# Side-chain replacements in a nanobody against At2g32090

The target was the flowering-plant protein At2g32090/F22D22.16: MASLGHIARESSDITRLAQFYKEVFGFEEIESPDFGDLQVVWLNLPGAFAMHIIQRNPSTNLPEGPYSATSAVKDPSHLPMGHHICFSVPNFDSFLHSLKEKGIETFQKSLPDGKVKQVFFFDPDGNGLEVASRS

The starting binder was a 115-residue nanobody: QVQLQESGGGLVQAGGSLRLSCAASGSISSTGVMTWYRQAPGKQREWVATMYGSSWALYASSVEGRFTLSRDNAKNTVYLQMNSLKPEDTAVYYCNLFQRGVDYWGQGTQVTVSS

Predicted starting complex, target first:
């Protein structure tokens, strides 16, 4: 039986991106190996999966380089057909309210019957995110 | 194209305050992310604070509680209020705008905090 271990993200600033996931989704910082010149921050979402954030740095020549996944979709309304990660939250309406209070641009979508609610937005590096719930 | 201009840097004694401004000359997207970085001589550039959205600010732990980020959308300007300044805050401060997959950088403004 397989389970999701981690996802990896290249970031223009690993500290900034880490703080976003800690505050928005409740990730916790965990100990990482020393990778020498490769600067990283490892996060864990309790009961779910880990996120490995890797510092974009010209001297490390990361394989993603100009092919970073953050470059293709630039408008939240295009995220349903773009690359994104979907999180479930305990209370969709409360989470959506917090995004609105923060002034984060979103694209909301609901199925016609209203049973599935979705909101799409970006993290600070332009990675696509979704939060969804089923009532 | 967007051009960024920082201002407000200068020399100040420890414990003092400065207010930096970053004015944008072009259109800022509603998904635009405005960030302050700083770089001291011989050190790597360090994240200071980010205005994500119209009212959400994130801070590096080294400045939280002392620095406050605010935005004036009518003027396309982001402000960094720096209080309780320490010699360790001495650096060139750079404004960055990330929007629609593109980074725009200002030229930087020098902040010097004397003991």
């Amino acid at each position: 039986m397989a389970s999701l271990g981690h996802i990896a993200r290249e970031s223009s600033d690993i500290t900034r991106l880490a703080q976003f996931y800690k505050e928005v989704f409740g990730f916790e910082e965990i100990e990482s190996p020393d990778f020498g010149d490769l600067q990283v921050v490892w996060l864990n979402l309790p009961g779910a999966f880990a996120m490995h954030i890797i510092q974009r740095n010209p001297s490390t020549n990361l394989p993603e380089g100009p092919y970073s996944a953050t470059s293709a979709v630039k408008d939240p309304s295009h995220l349903p057909m773009g690359h994104h990660i979907c999180f479930s939250v305990p209370n969709f309406d409360s989470f959506l309210h917090s995004l609105k209070e923060k002034g984060i641009e979103t694209f909301q979508k609901s199925l016609p019957d209203g049973k599935v609610k979705q909101v799409f937005f970006f993290d600070p590096d332009g990675n696509g995110l979704e939060v969804a719930s089923r009532s | 194209q967007v051009q960024l201009q920082e201002s407000g840097g200068g020399l100040v004694q420890a414990g003092g305050s400065l207010r930096l401004s970053c004015a944008a000359s072009g259109s800022i997207s509603s998904t635009g992310v405005m960030t302050w970085y700083r770089q001291a001589p011989g050190k790597q550039r360090e994240w200071v604070a980010t205005m994500y959205g119209s009212s959400w600010a994130l801070y590096a732990s080294s400045v939280e509680g002392r620095f406050t980020l605010s935005r004036d959308n009518a003027k396309n300007t982001v402000y960094l209020q720096m209080n309780s300044l320490k010699p360790e805050d001495t650096a060139v401060y750079y404004c960055n705008l990330f929007q629609r997959g593109v980074d725009y950088w200002g030229q930087g403004t020098q902040v010097t905090v004397s003991s």

The site combined helical residues of the target, including Arg16, Gln19, Phe20, Glu23 and Lys102, with loops around Asp13, Gly103 and Asp125. The binder's CDR2 lay against target Phe20 and Lys102, its framework Tyr37 and Trp47 against target Asp13, and its CDR3 against target Asp125. Residues are numbered sequentially along each chain, with no antibody numbering scheme.

All structures and binding changes here were computed, not measured. Each design was made from, and compared with, the best one so far, called the parent.

## Ser55Phe

Ser55Phe in CDR2 was predicted to weaken binding. The parent's serine hydrogen-bonded to the backbone of target Glu101 and Lys102, whereas the variant could not be placed reliably. A bulky ring without a hydroxyl probably suited this close approach to the backbone poorly.

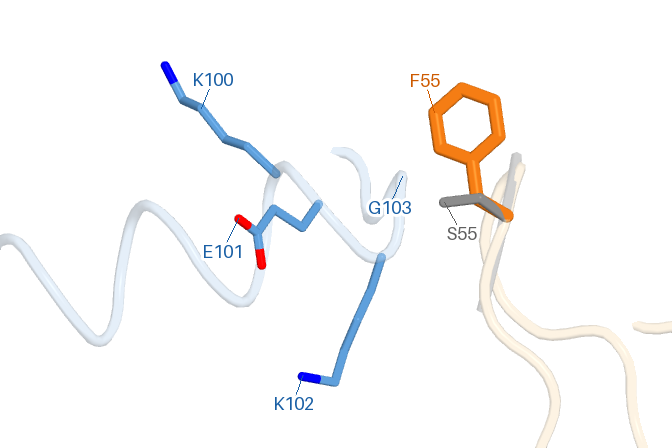
Ser55Phe beside target Glu101, Lys102 and Gly103, with the old side chain gray, the new one orange and target residues blue. Dashes in these pictures mark polar contacts in a single prediction; a bond that most other predictions lack is treated as absent in the text.

## Phe98Trp

Phe98Trp in CDR3 was predicted to weaken binding greatly. The phenylalanine had rested against target Asp125, and with tryptophan no dependable complex emerged. The larger indole may have exceeded the available space.

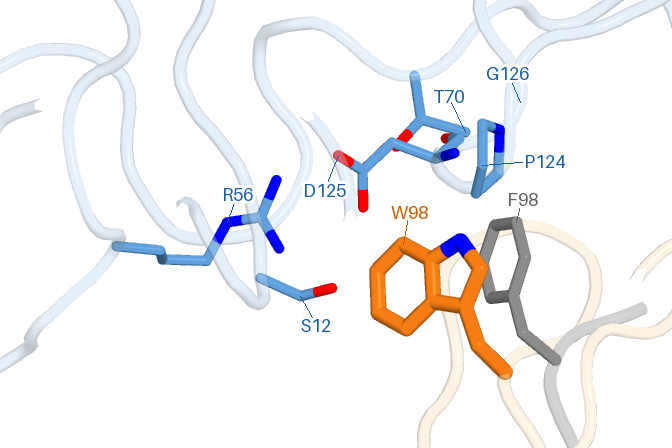
Phe98Trp with target Ser12, Pro124 and Asp125.

## Tyr52Arg/Gly53Ala

The CDR2 pair Tyr52Arg/Gly53Ala was predicted to bind much more weakly. Binder Tyr52 had packed against target Phe20, Ile104, Asp123 and Pro124 and hydrogen-bonded to the backbone of Phe122, while binder Gly53 only grazed target residues 102–104. The variant's placement was uncertain. Putting a charge on a largely nonpolar patch was a plausible cause, although the alanine may have contributed.

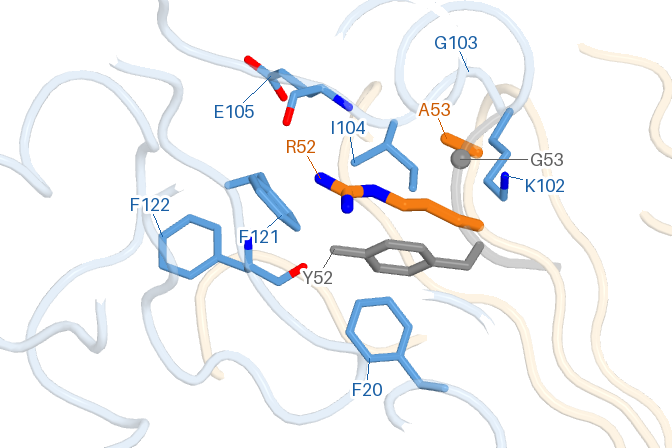
Tyr52Arg/Gly53Ala laid onto the parent's pose, near target Phe20, Gly103, Ile104 and Phe122.

## Val33Tyr

A large loss of binding was predicted for Val33Tyr in CDR1. The valine made only slight contact with target Arg16 and Pro124, and tyrosine left the binder without a credible position. That light contact apparently did not mean there was room for a ring.

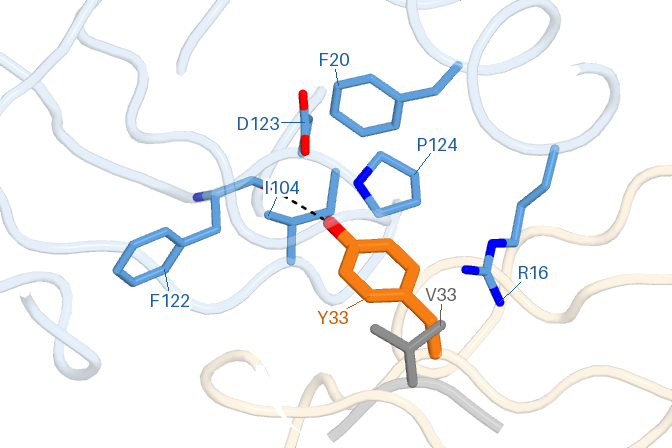
Val33Tyr with target Arg16, Phe20 and Pro124.

## Phe98Lys

With Phe98Lys, the nanobody was predicted to bind far more weakly. Lysine might have paired with target Asp125, on which the phenylalanine had packed, but no trustworthy arrangement formed. Nearby target Arg16 may have made a positive charge unwelcome.

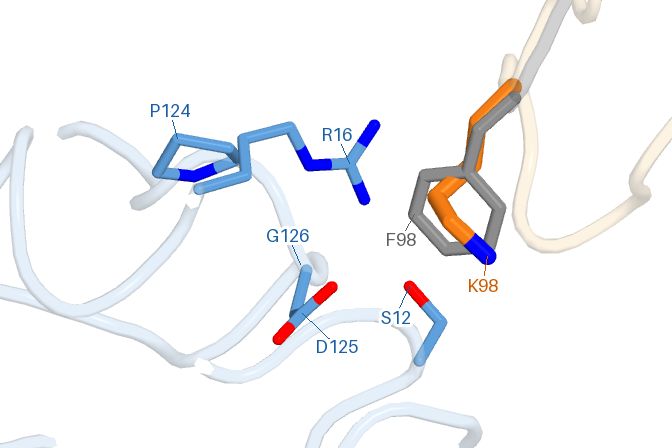
Phe98Lys laid onto the parent's pose, near target Arg16, Pro124 and Asp125.

## Val33Phe/Gly101Val

Val33Phe/Gly101Val was predicted to weaken binding sharply, and its binding mode was unresolved. In the parent, binder Val33 brushed target Arg16 and Pro124, and Gly101 in CDR3 had no consistent contact. The result echoed the earlier aromatic replacement at position 33, but restricting a flexible loop glycine could also have mattered.

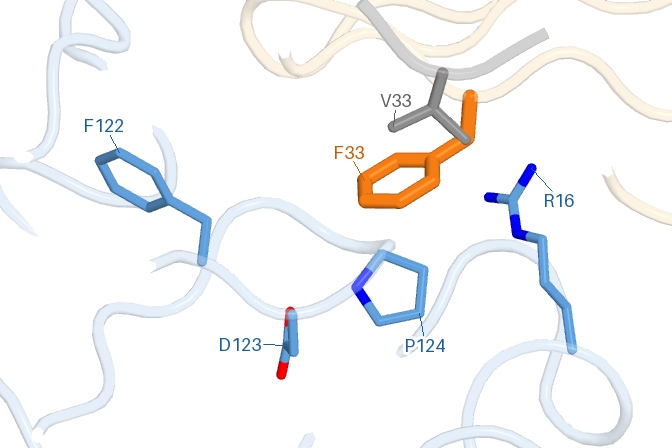
Val33Phe with target Arg16, Phe122 and Pro124.

## Trp56Phe/Leu58Ser

Trp56Phe/Leu58Ser in CDR2 was predicted to strengthen binding. The tryptophan had packed on target Glu23 and Lys102. Phenylalanine kept those contacts and the backbone hydrogen bond to Lys102, and also reached target Phe20 and Val24. At binder position 58, leucine's packing on target Phe20 gave way to serine hydrogen bonds with target Gln19 and Glu23.

The smaller ring seemed to fit the nonpolar patch while the hydroxyl served its polar rim, though neither replacement was tested alone. Among other shifts, binder Tyr37 gained a hydrogen bond to target Asp13, and binder Trp47 lost its packing on target Asp13 and Arg16. This design became the parent.

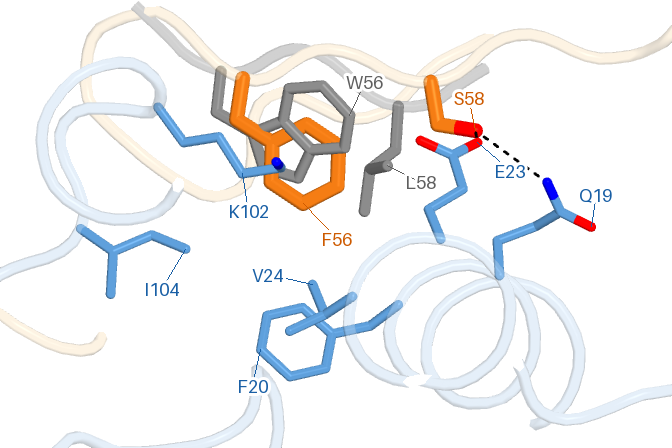
Trp56Phe/Leu58Ser with target Gln19, Phe20, Glu23, Val24 and Lys102.

## Ala57Arg/Phe98Lys

Much weaker binding was predicted for Ala57Arg/Phe98Lys, which had no reliable placement. Ala57 in CDR2 had scarcely reached target Glu23, while binder Phe98 now packed on target Ser12, Arg16 and Asp125. Lys98 alone had already been unfavorable in the starting design, so the arginine's effect remained unknown.

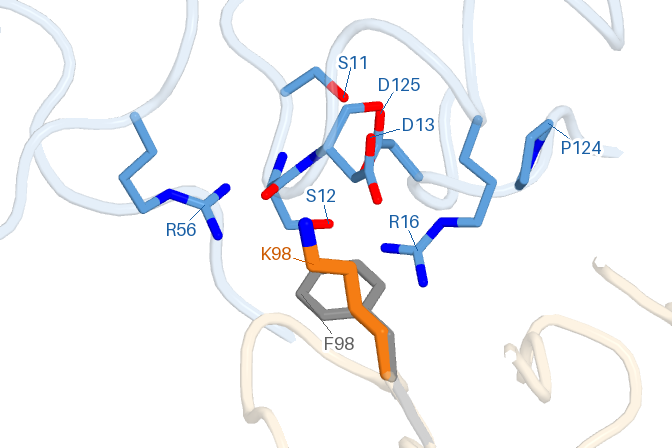
Phe98Lys laid onto the parent's pose, near target Ser12, Arg16 and Asp125.

## Asp103Trp

Asp103Trp in CDR3 was predicted to weaken binding severely. The aspartate only just touched target Ser12, yet with tryptophan the complex became uncertain. That contact explained little; added bulk or the loss of a negative charge near target Arg16 may have been responsible.

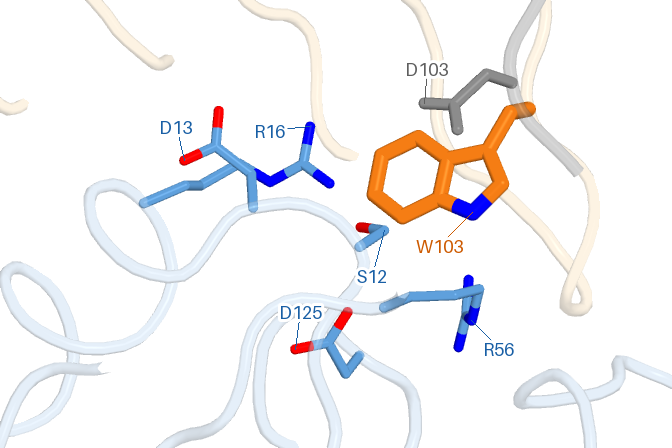
Asp103Trp laid onto the parent's pose, near target Ser12, Asp13 and Arg16.

## Gly101Leu

Gly101Leu was predicted to bind considerably more weakly. The CDR3 glycine had skimmed target Arg56 and Tyr67, whereas leucine packed on target Thr70. The new contact did not account for the loss, and the loop may have needed glycine's backbone freedom.

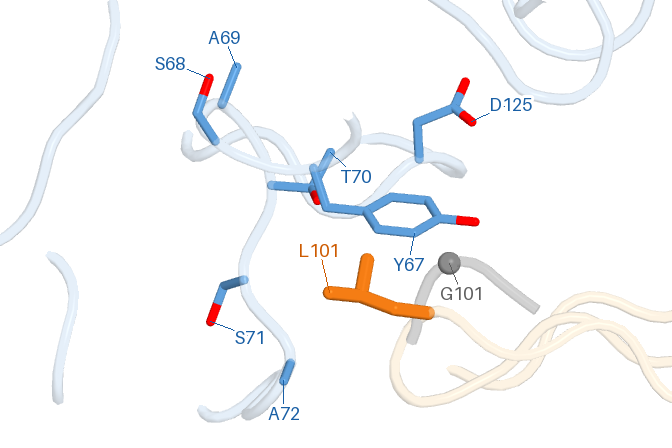
Gly101Leu with target Tyr67, Ala69 and Thr70.

## Thr50Ile/Ser55Ala

In CDR2, Thr50Ile/Ser55Ala was predicted to weaken binding substantially. Binder Thr50 had packed on target Arg16, and binder Ser55 had hydrogen-bonded to the backbone of target Glu101 and Lys102. No convincing complex was obtained. Each replacement removed a hydroxyl from a polar setting, but their effects could not be separated.

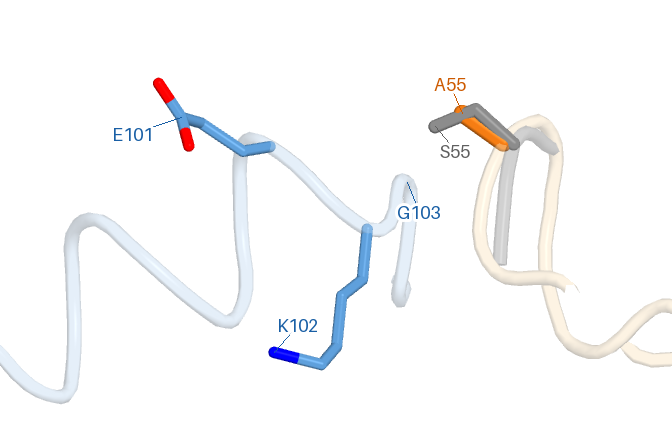
Ser55Ala with target Glu101, Lys102 and Gly103.

## Phe98Leu

The Phe98Leu design was predicted to bind more tightly. Leucine kept the phenylalanine's packing on target Arg16 and Asp125 but gave up target Ser12. Together with the tryptophan and lysine results, this suggested a space suited to a modest, uncharged side chain.

Target Arg16 gained a hydrogen bond from binder Tyr37 while losing one from Thr35. In CDR2, Phe56 reached target Ile104, and Ser55 gained packing on target Lys102 while losing its bond to Glu101. Leu98 was carried forward.

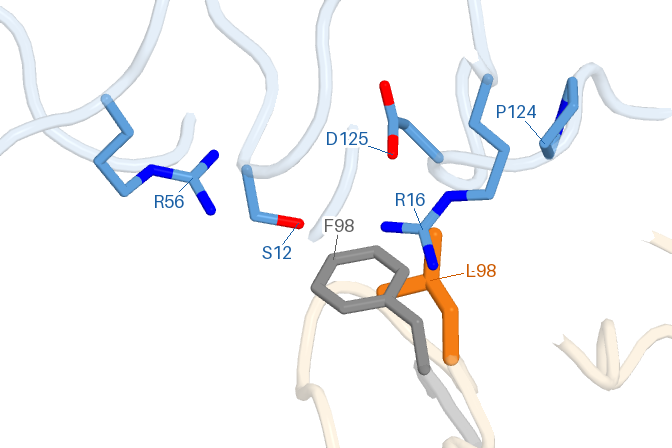
Phe98Leu with target Ser12, Arg16 and Asp125.

## Arg100Lys

Arg100Lys in CDR3 was predicted to weaken binding. The arginine packed against target Lys74 despite their like charges, and lysine hardly reached it. The replacement thus lost packing while keeping the positive charge. Binder Phe56 also lost its contact with target Ile104, which may have added to the cost.

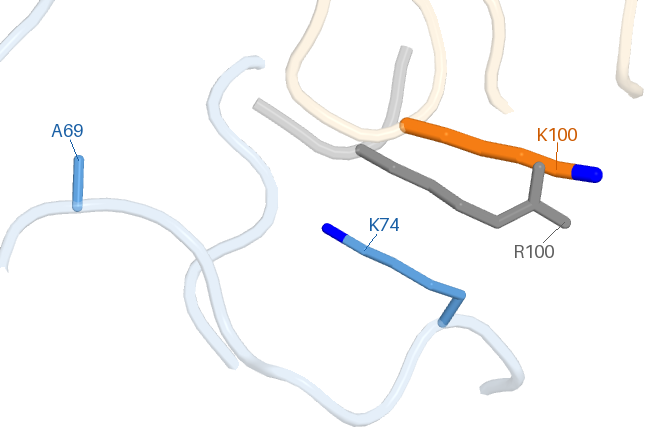
Arg100Lys with target Ala69 and Lys74.

## Asn96Gln

For Asn96Gln, binding was predicted to weaken markedly. This CDR3 asparagine hydrogen-bonded to target Arg16, and with glutamine the binder could not be positioned with confidence. Both side chains carry an amide, so the extra methylene probably spoiled the fit.

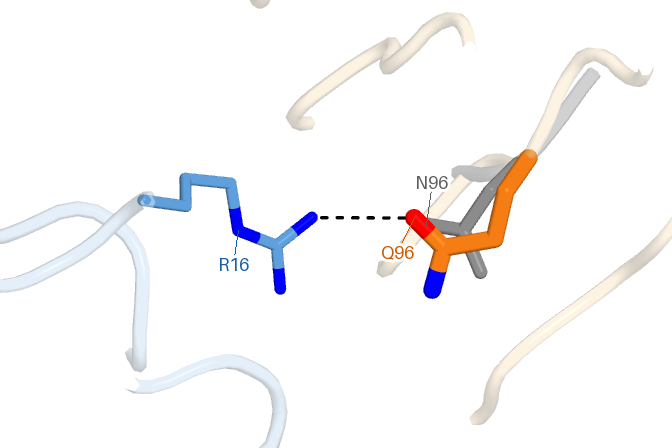
Asn96Gln with target Arg16.

## Gly53Asp/Leu98Phe

Gly53Asp/Leu98Phe was predicted to bind far more weakly, with no well-defined complex. Binder Gly53 had lightly touched target Lys102, Gly103 and Ile104, and binder Leu98 had packed on target Arg16 and Asp125. Restoring Phe98 alone would have recreated the previous parent, which did have a defined complex, so the aspartate was implicated. Its negative charge may have been repelled by the target's backbone carbonyls.

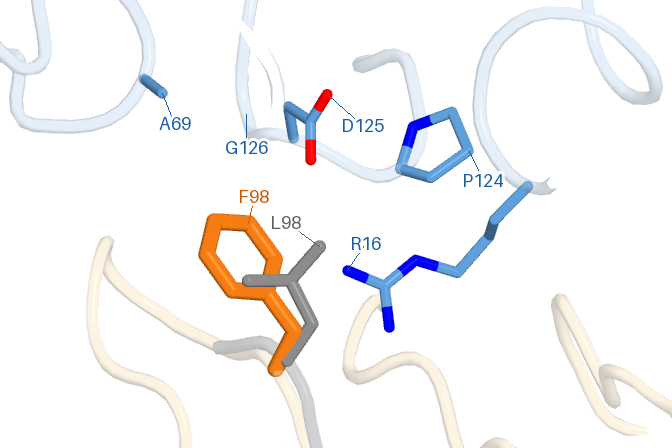
Leu98Phe laid onto the parent's pose, near target Arg16, Pro124 and Asp125.

## Asp103Ser

Asp103Ser was predicted to weaken binding greatly. In this parent, the aspartate formed a salt bridge with target Arg16 and a hydrogen bond with target Ser12. Serine made no lasting contact, and binder Tyr37 also lost its bond to target Arg16. As with tryptophan here, removing the carboxylate was the likely cost, and new hydrogen bonds from binder Thr35 and Ser55 did not make up for it.

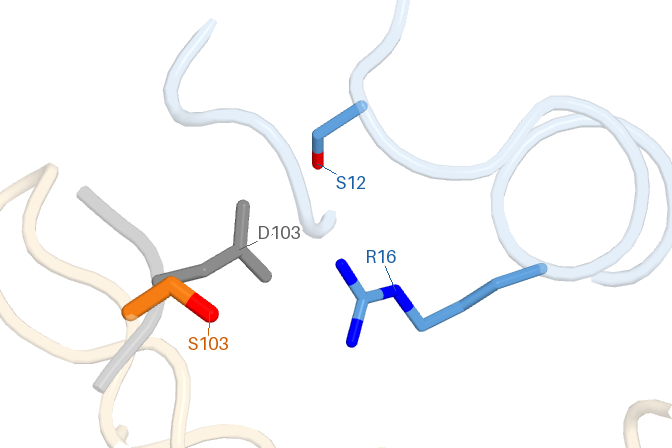
Asp103Ser with target Ser12 and Arg16.

## Gly53Asn

Gly53Asn was predicted to strengthen binding. Where glycine had made only glancing contact, asparagine hydrogen-bonded to the backbone of target Lys102 and Gly103 and packed on the latter. Its neutral amide can donate hydrogen bonds to carbonyls, which probably explained the contrast with the similarly sized aspartate.

Among other changes, binder Tyr52 gained a hydrogen bond to the backbone of target Phe20, while the bonds from binder Ser30 to target Glu105 and from binder Tyr37 to target Arg16 disappeared. This design became the parent.

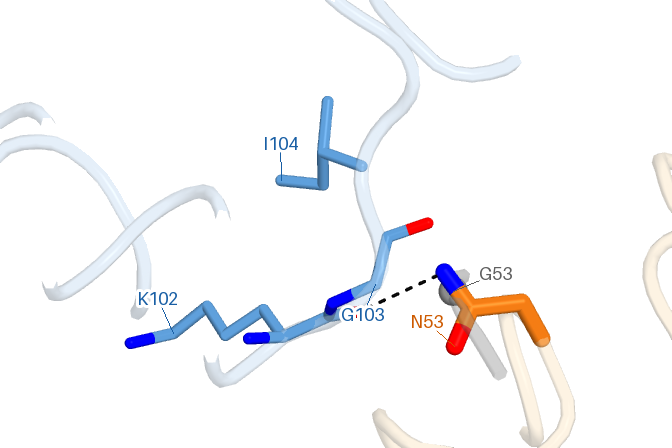
Gly53Asn with target Lys102, Gly103 and Ile104.

## Thr35Ser/Tyr52Asn

Thr35Ser/Tyr52Asn was predicted to bind much more weakly. Binder Tyr52 had packed on target Gln19, Phe20 and Pro124 and hydrogen-bonded to the backbone of Arg16 and Phe20. The nanobody now sat differently, with Asn52 packing on target Gly103 and bonding to its backbone. Position 35 in CDR1 exchanged a faint contact with target Arg16 for one with Glu101. Losing the aromatic anchor seemed the likelier cause, although it was not isolated.

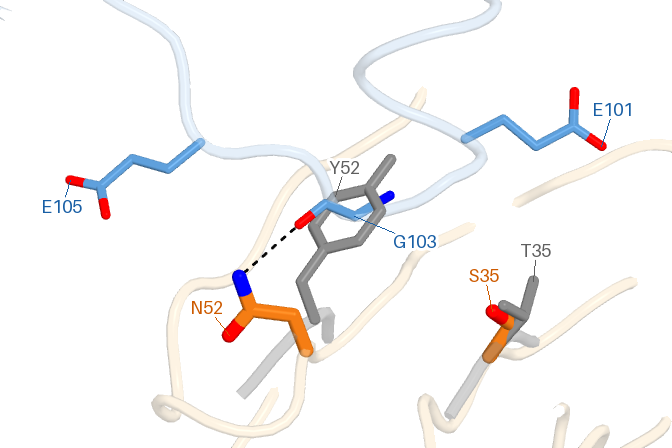
Tyr52Asn/Thr35Ser with the parent laid onto the new pose, near target Glu101, Gly103 and Glu105.

## The best design and what the target favors

The best design carried Gly53Asn/Trp56Phe/Leu58Ser/Phe98Leu. It was predicted to bind far more tightly than the starting nanobody, through a confidently modelled interface.

Its sequence was: QVQLQESGGGLVQAGGSLRLSCAASGSISSTGVMTWYRQAPGKQREWVATMYNSSFASYASSVEGRFTLSRDNAKNTVYLQMNSLKPEDTAVYYCNLLQRGVDYWGQGTQVTVSS

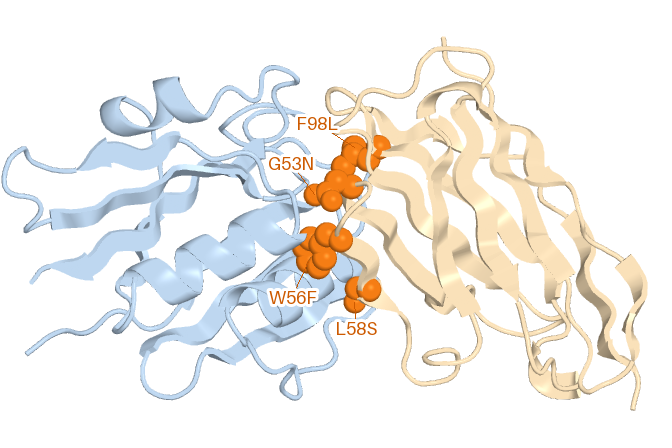
The whole final complex, with the target pale blue, the binder pale orange and the side chains that differ from the start as orange spheres.

Around target Arg16, the predictions favored a carboxylate at binder position 103, a short amide at 96 and a medium-sized nonpolar side chain at 98. Binder Val33 and Thr50 added compact packing, while framework Tyr37 and Trp47 covered neighboring target Asp13, Thr15 and Gln19.

On the patch around target Phe20, Val24, Ile104 and Pro124, they favored aromatic rings, with tyrosine at binder position 52 and phenylalanine at 56. Small, neutral polar side chains suited its edges: binder Ser58 against target Glu23, and binder Asn53 and Ser55 against the target's Lys102–Gly103 segment. The support for positions 50, 52, 56 and 58 came only from paired replacements.

The predictions argued against rings at binder positions 33 and 55, a negative charge at 53, tryptophan or lysine at 98, and loss of the charge at 103. They also favored keeping binder Arg100 and Gly101. Overall, they favored closely fitted side chains and well-matched hydrogen bonds over added bulk.